Nanobody variants against an exo-beta-D-glucosaminidase Ig-fold protein

The target is an exo-beta-D-glucosaminidase Ig-fold domain-containing protein from Bacteroidales.

Target sequence: MPKAEVEFEYSISNDSEGAEFEVIVHNPTDKIAFFMEFILSDKVSGEPVLPVFWNDNYISLLPGETRILKGTAKDNRAEQMEILMQGYNLDN

Starting nanobody, numbered sequentially like the target: EVKLVESGGGLVQPGGSLRLSCAASGSLSSFTIVGWYRQTPGKQRDLVADINSRNTKGYGDSVKGRFTISRDNTKNTVYLQMNSLKPEDTAVYYCYGLNSSKNRYWGQGTQVTVSS

Structure prediction before any mutation:
Amino acid sequence: MPKAEVEFEYSISNDSEGAEFEVIVHNPTDKIAFFMEFILSDKVSGEPVLPVFWNDNYISLLPGETRILKGTAKDNRAEQMEILMQGYNLDN
Amino acid sequence: EVKLVESGGGLVQPGGSLRLSCAASGSLSSFTIVGWYRQTPGKQRDLVADINSRNTKGYGDSVKGRFTISRDNTKNTVYLQMNSLKPEDTAVYYCYGLNSSKNRYWGQGTQVTVSS
């Protein structure tokens, strides 16, 4: 399976009720990137932060496509969070 | 022991730009996450931007679209390009790093003041 190096960045905001986040993901390659999962993770422990809700996840991107995903979490410690990506044919 | 030293802070008018630099005394590639936090008096430090070892960039929502983080491992330096500065960006900006052994490193901070 050809590998696709997909680019993404994210933003996080929070208040006393939880955190909100947005992912902008772009496939700059000439290959399809299949079944990408975005995971909210604790920066230090490496464990998933739960519960979490995404408006979309497990997406595939055509060559040159850009997509925006949004999510929320009850944990409001945005400074301890990062977003990781994994997928079927990503280079790891 | 790795030390982080910030530079590039100063006084700038609203709408202006600054570029912060954070020089690491050791190898920057030993960090799993590096980035910038800021603090105003009486408040906790807030995330501004960070970048991990795979070059994934995260931003605080208030700076998204205006600030850009980057890293140059050959120069052991992390940069924060700050554009369209606003008075609410006034703060002490701290360089931050987390290595694979879960050790946390902080710089001494550099003052950014946005005022006419």
């Amino acid at each position: 399976m050809p590998k696709a190096e997909v680019e993404f960045e994210y933003s996080i905001s929070n208040d006393s009720e939880g955190a909100e986040f947005e992912v902008i993901v772009h496939n700059p390659t000439d290959k399809i990137a299949f079944f990408m999962e975005f995971i909210l993770s604790d920066k230090v422990s490496g464990e998933p932060v739960l519960p979490v809700f995404w408006n979309d996840n497990y997406i595939s991107l055509l060559p040159g496509e850009t997509r925006i995903l949004k999510g929320t979490a009850k944990d409001n410690r945005a400074e301890q969070m990062e977003i990781l990506m994994q997928g079927y044919n990503l280079d790891n | 022991e790795v030390k982080l030293v910030e530079s590039g802070g100063g006084l700038v008018q609203p709408g202006g730009s600054l570029r912060l630099s954070c020089a690491a005394s050791g190898s920057l590639s030993s960090f799993t996450i590096v980035g910038w936090y800021r603090q105003t008096p009486g408040k906790q430090r807030d995330l501004v931007a960070d970048i991990n070892s795979r070059n994934t960039k995260g931003y605080g929502d208030s700076v998204k679209g205006r600030f850009t983080i980057s890293r140059d491992n050959t120069k052991n330096t992390v940069y924060l390009q700050m554009n369209s500065l606003k008075p609410e960006d006034t703060a002490v900006y701290y360089c931050y790093g987390l290595n694979s052994s879960k050790n946390r490193y902080w710089g001494q901070g550099t003052q950014v003041t946005v005022s006419s």

All structures and binding effects here are model predictions, and experiments might show something different.

1. The first variant makes two replacements in CDR2 of the starting nanobody, N52D and Y59W. Asn52 only grazes target Glu82 and Leu84, while Tyr59 forms backbone-to-backbone hydrogen bonds with target Tyr10 and Ile12. Predicted binding is far weaker, and the starting design remains the parent. The variant has no reliable placement on the target, so its new contacts are unknown. Aspartate may be repelled by target Glu82, or the larger tryptophan ring may disturb the backbone pairing, but the two effects cannot be separated.

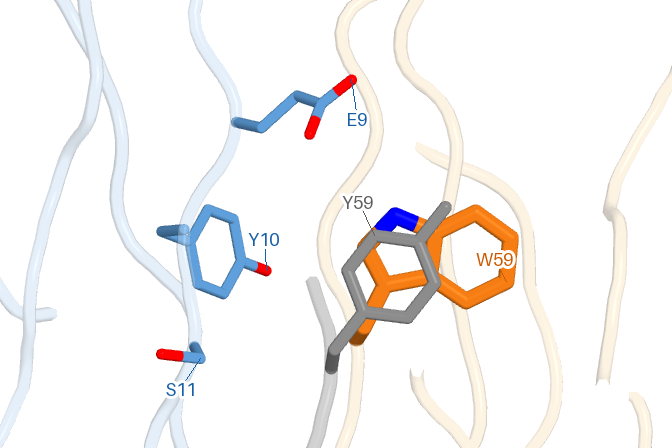
The Y59W replacement beside target Glu9, Tyr10 and Ser11, with the old side chain in gray, the new one in orange and the target's residues in blue. In every panel, a dashed line is a polar contact in that particular model; only those that persist from model to model count as bonds in the text.

2. T56P and Y59E both fall in CDR2. Thr56 rests against target Phe8 and Tyr10, and Tyr59 pairs with the backbone of the same target strand. The variant is expected to be a much weaker binder and is dropped. No convincing complex emerges. Proline restricts the backbone just before the paired segment, and glutamate trades an aromatic ring for a negative charge near an acidic target. Either could plausibly upset the pairing.

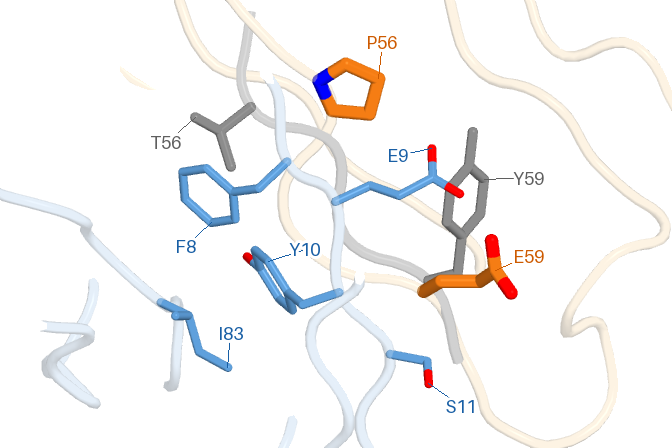
Y59E and T56P, with the variant laid onto the parent's pose, near target Phe8, Glu9, Tyr10, Ser11 and Ile83.

3. N99D puts a negative charge in CDR3, where Asn99 has no lasting contact with the target. Predicted affinity is about the same, so the parent is unchanged. Asp99 also stays clear of the target, which probably explains the tolerance. Elsewhere in the binder, Arg54 gains a hydrogen bond to the backbone of target Asp91, and Lys102 loses its hydrogen bond to the backbone of target Val44.

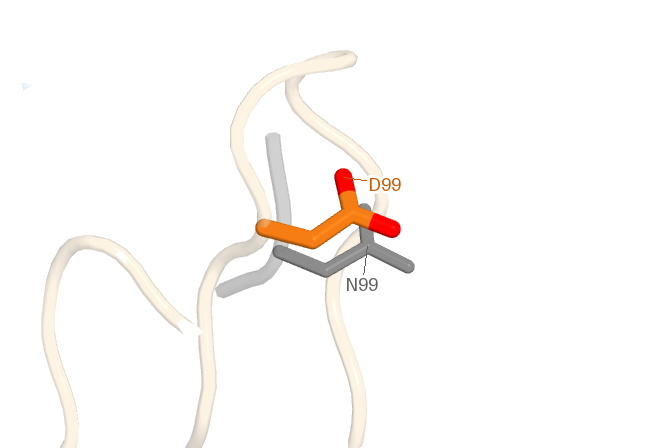
The N99D replacement, with no target residue close enough to be drawn.

4. K102R exchanges one positive CDR3 side chain for another. Lys102 lies against target Val44 and hydrogen-bonds to its backbone. Predicted binding is stronger, and this variant becomes the parent. Arg102 hydrogen-bonds to the backbone of target Lys43 and lies against Gly46, while binder Leu98 loses its contact with Val44. The flat guanidinium group, with its longer reach and extra hydrogen-bond donors, probably suits the exposed backbone of this target loop better than the lysine amine does.

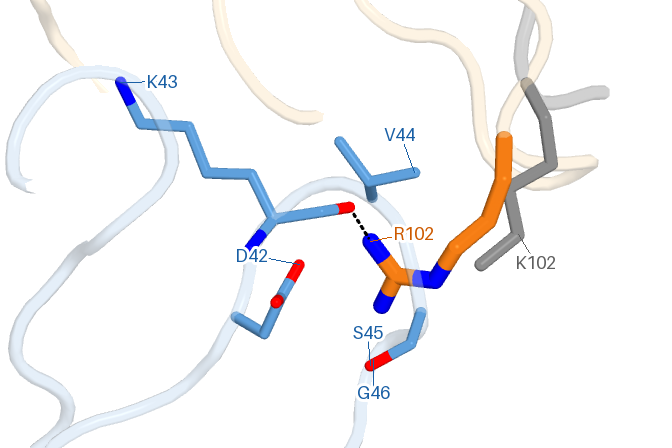
K102R beside the target loop from Asp42 to Gly46.

5. This variant combines N52I in CDR2 with L98Q in CDR3. In the parent, Asn52 just brushes target Glu82, and Leu98 sits against target Lys43. Predicted affinity is far lower, and neither replacement is kept. The binding arrangement becomes too uncertain to read. Glutamine may be a poorer cover for the hydrocarbon stem of Lys43. It is also possible that position 52 needs its asparagine, since both variants that replace it fare badly, though each has a second change.

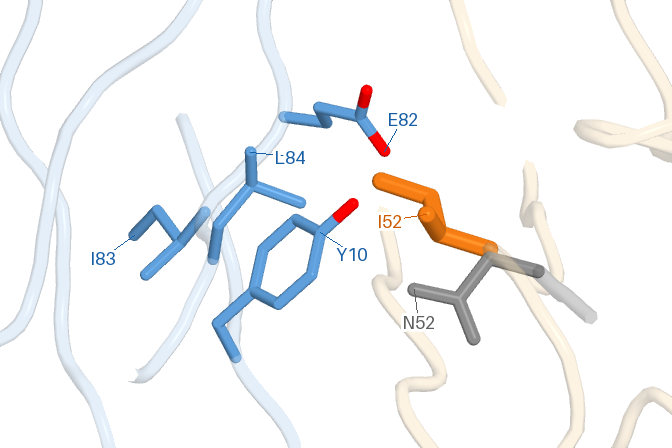
N52I, with the variant superimposed on the parent's pose, near target Tyr10, Glu82, Ile83 and Leu84.

6. S100R places a long, positive side chain in CDR3, at a position where serine makes no consistent target contact. The variant is expected to be a far weaker binder, and the parent stays. It settles into no dependable pose. The parent's contacts do not explain this, although an altered CDR3 shape is one possibility. Adding positive charge is evidently not enough in itself, even against an acidic target.

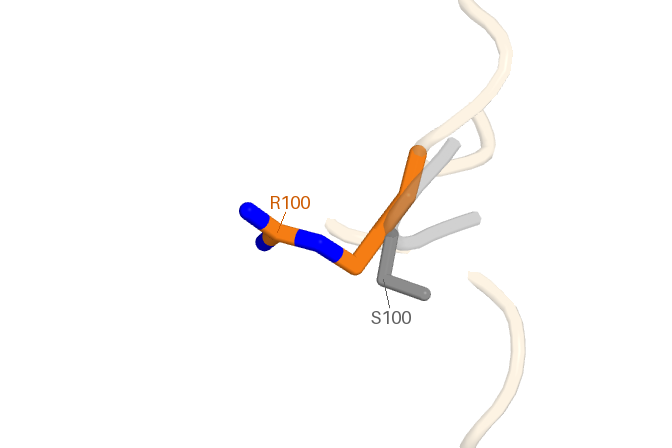
The S100R replacement, with no target residue near enough to appear.

7. I33T in CDR1 is paired with G58Q in CDR2. Ile33 presses against target Lys43 and Glu82. Gly58 only skims target Tyr10, but it sits between binder Lys57 and Tyr59, which both hydrogen-bond to the target backbone. Predicted binding is much weaker, and the pair is set aside. With no trustworthy model of the complex, the cause is open. Threonine offers less hydrophobic surface to Lys43, and glutamine adds bulk in the middle of the paired segment.

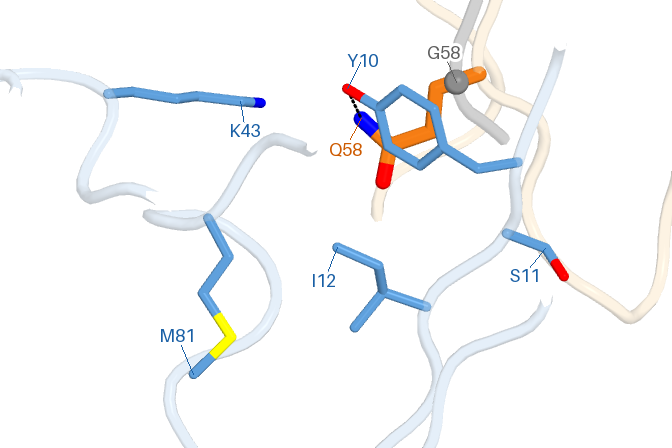
G58Q among target Tyr10, Ser11, Ile12, Lys43 and Met81.

8. G58N alone changes that same CDR2 glycine, which has only a glancing contact with target Tyr10. Predicted affinity falls far below the parent's, and Gly58 is retained. The variant cannot be placed with confidence. Here the loss belongs to a single replacement, which suggests that the position has little room for a side chain or needs a backbone shape that glycine adopts most easily. The same constraint could account for variant 7 without any contribution from I33T.

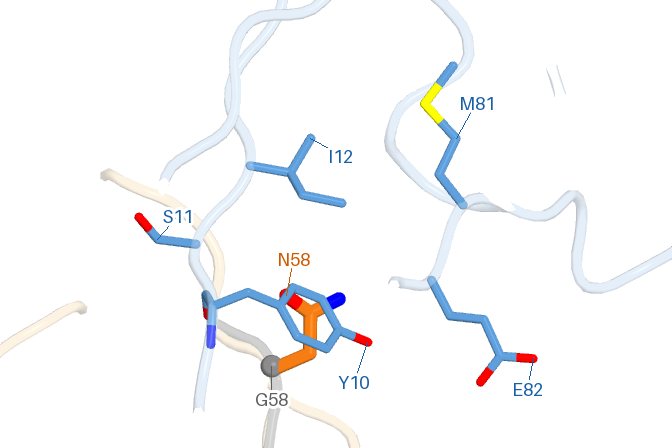
G58N, with the variant laid onto the parent's pose, near target Tyr10, Ser11, Ile12, Met81 and Glu82.

9. R54Y in CDR2 and R102S in CDR3 each replace an arginine. Arg54 lightly touches target Met85, Asp91 and Asn92, while Arg102 hydrogen-bonds to the backbone of target Lys43 and rests on Gly46. A much weaker binder is expected, so both arginines stay. No clear binding mode is found. Serine is probably too short to reach the target loop as Arg102 does, and the pair removes positive charge facing an acidic protein. The share of each replacement is unknown.

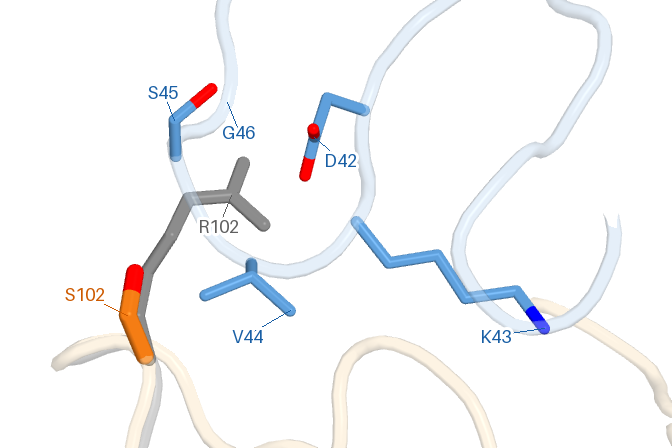
R102S, with the variant overlaid on the parent's pose, beside target residues Asp42 to Gly46.

10. R54H changes only the CDR2 arginine that lies loosely against target Met85, Asp91 and Asn92. Predicted binding is far weaker, and the parent is kept. The complex again lacks a well-defined arrangement. The light contacts of Arg54 hardly explain so large an effect, but its charge may matter near Asp91 and the end of the target chain. Histidine here and tyrosine in variant 9 are both largely uncharged rings, which fits that reading.

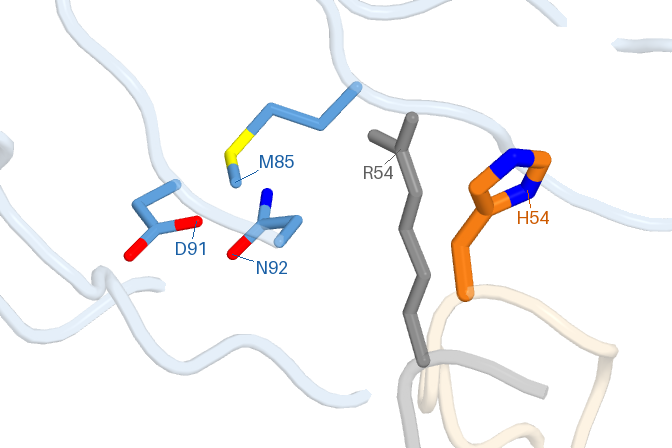
R54H near target Met85, Asp91 and Asn92.

11. K57R and G58Y alter adjacent CDR2 residues. Lys57 hydrogen-bonds through its backbone to the backbone of target Tyr10, which Gly58 only brushes. Predicted affinity is much lower, and the variant is discarded. There is no credible pose from which to read contacts. Arginine keeps the charge and could in principle make the same backbone bond. Tyrosine is the likelier cause, given that the smaller asparagine is already poorly tolerated at position 58, but K57R is not tested alone.

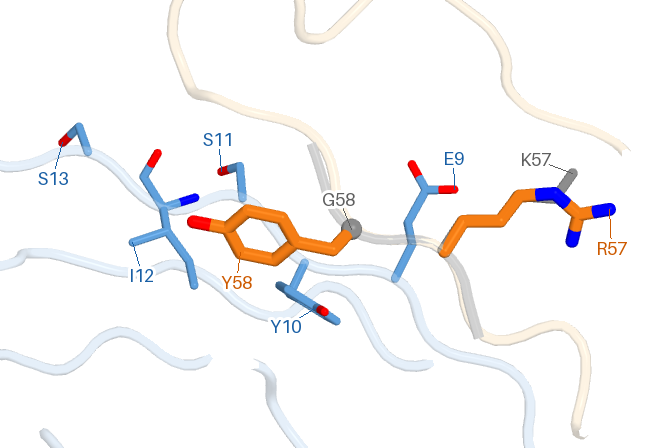
G58Y and K57R, with the variant laid onto the parent's pose, along the target strand from Glu9 to Ser13.

12. T32R in CDR1 comes with T56V in CDR2. Thr32 has no persistent target contact, and Thr56 lies against target Phe8 and Tyr10. The variant is expected to be a stronger binder and becomes the parent, carrying both replacements along with K102R. Arg32 forms a salt bridge with target Glu82 and a hydrogen bond to the backbone of target Lys43. Val56 keeps the contacts with Phe8 and Tyr10. Elsewhere, binder Arg102 shifts its packing from target Gly46 to Val44, and binder Asp50 loses a hydrogen bond to target Tyr10. Arginine appears to reach polar partners that threonine cannot, while valine keeps the branched shape of threonine and offers the aromatic rings a fully nonpolar surface. This comparison alone does not show which matters more.

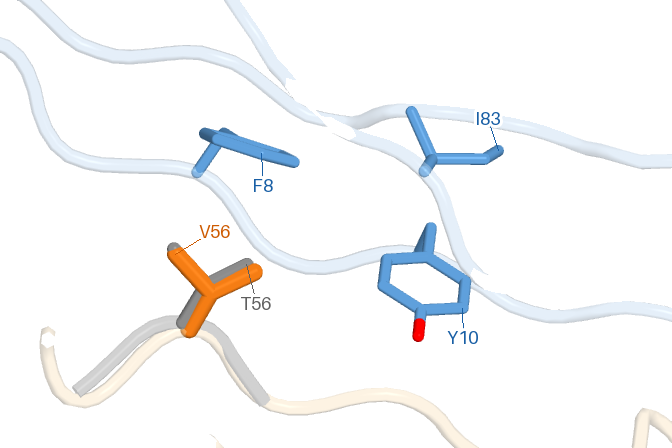
T56V against target Phe8, Tyr10 and Ile83.

13. R104I replaces a CDR3 arginine that makes only marginal contact with target Val44 and Gln80. Predicted binding is essentially unchanged, and the parent stands. Ile104 still grazes Val44 but no longer reaches Gln80. The position seems peripheral enough that neither a positive charge nor a hydrophobic side chain makes much difference.

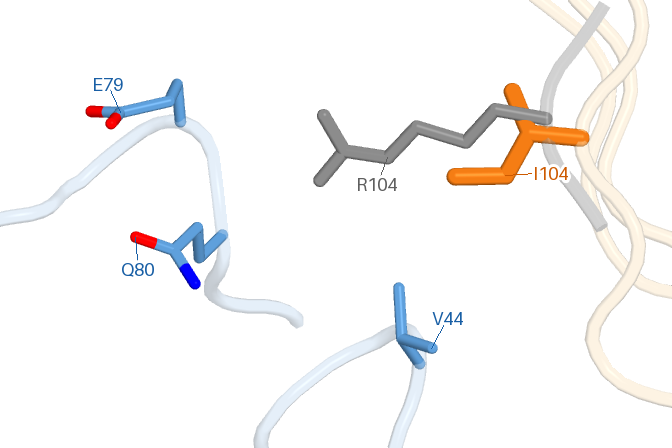
R104I near target Val44, Glu79 and Gln80.

14. D50V and Y59G both lie in CDR2. Asp50 forms a salt bridge with target Lys43, and Tyr59 pairs with the backbone of target Tyr10 and Ile12. Predicted affinity is far lower, and neither replacement goes forward. The variant finds no reliable position on the target. Valine cannot balance the charge of Lys43, and glycine may make the paired segment too flexible. All three variants that replace Tyr59 fare badly, but each carries another replacement, so the need for tyrosine remains an inference.

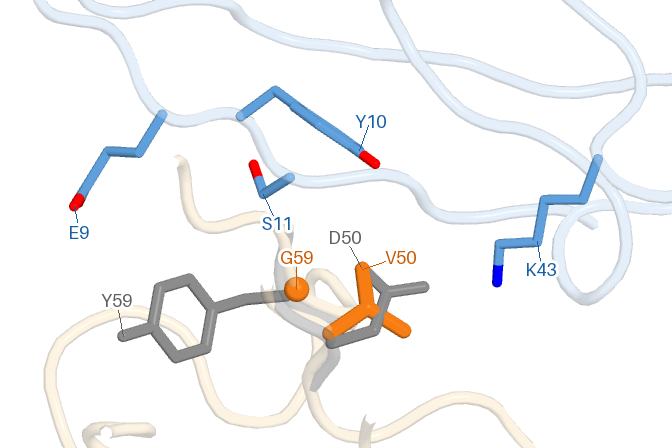
Y59G and D50V, with the variant superimposed on the parent's pose, near target Glu9, Tyr10, Ser11 and Lys43.

15. S53D in CDR2 is combined with R104I in CDR3. Ser53 has no regular contact with the target, and Arg104 just reaches target Val44 and Gln80. The variant is expected to bind about as well as the parent and does not displace it. Neither Asp53 nor Ile104 holds a target contact. The shift toward negative charge is probably tolerated because both side chains lie outside the main interface.

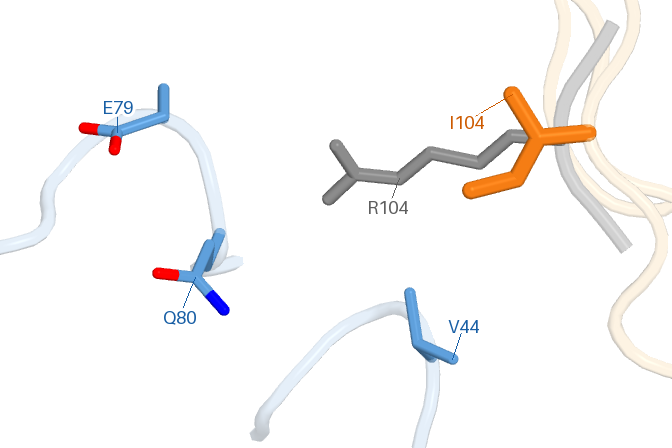
R104I in the variant that also carries S53D, near target Val44, Glu79 and Gln80.

16. R32T returns the CDR1 position to threonine and leaves Val56 in place. In the parent, Arg32 makes a salt bridge with target Glu82 and a hydrogen bond to the backbone of target Lys43. Predicted binding is weaker, so Arg32 stays. Thr32 makes no lasting contact, and binder Asp50 regains its hydrogen bond to target Tyr10. This variant isolates a contribution from Arg32, whose contacts appear to be worth more than the restored bond. It does not establish whether Val56 adds anything of its own.

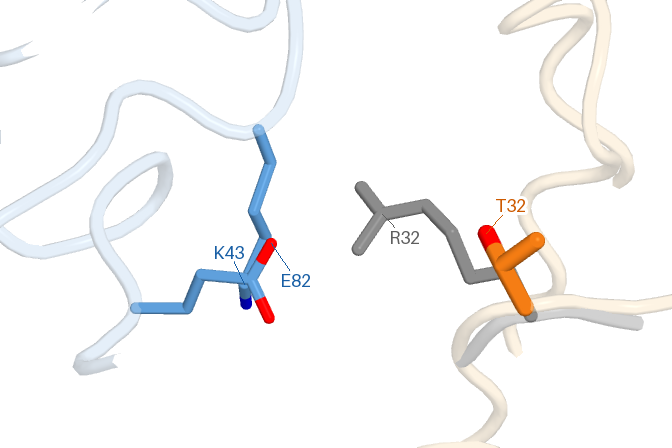
R32T near target Lys43 and Glu82.

The best design is variant 12, which differs from the start by T32R, T56V and K102R. Its predicted affinity is far higher than that of the starting nanobody, and its modelled interface carries moderate confidence.

Final sequence: EVKLVESGGGLVQPGGSLRLSCAASGSLSSFRIVGWYRQTPGKQRDLVADINSRNVKGYGDSVKGRFTISRDNTKNTVYLQMNSLKPEDTAVYYCYGLNSSRNRYWGQGTQVTVSS

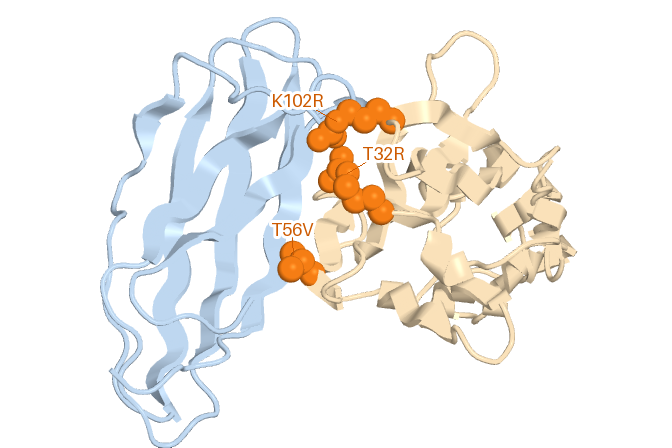
The whole final complex, with the target in pale blue, the binder in pale orange and the side chains that differ from the start as orange spheres.

The predictions favor a binder that pairs with the target strand around Tyr10 to Ile12. Binder Lys57, Tyr59 and the framework residue Asp61 supply the backbone hydrogen bonds, and framework Lys64 rests on target Ser11 and forms a salt bridge with Glu22. Glycine is the preferred residue at position 58, and tyrosine is the safest choice at 59. A small branched side chain at 56, valine or threonine, covers target Phe8 and Tyr10.

The other center of the interface is target Lys43 and its loop. In the models, its charge is met by binder Asp50, framework Tyr37 hydrogen-bonds to it and to the backbone of target Glu79, and the hydrophobic Ile33 and Leu98 lie against it. These roles rest mainly on modelled contacts, since none of the four is replaced alone. Single replacements do support arginine at 32, reaching target Glu82 and the Lys43 backbone, and arginine at 102, which lies on target Val44 and Ser45 in the final model, although its exact contacts vary. Arginine is also favored at 54, against target Asn92.

The predictions argue against adding a side chain at 58, putting an aromatic ring at 54 or placing arginine at 100. Less certainly, they argue against proline at 56 and against changing Asn52 or the residues around target Lys43. Binder positions 53, 99 and 104 accept the replacements tried with no clear change in predicted binding. Added positive charge is favored where it reaches a specific partner on the target.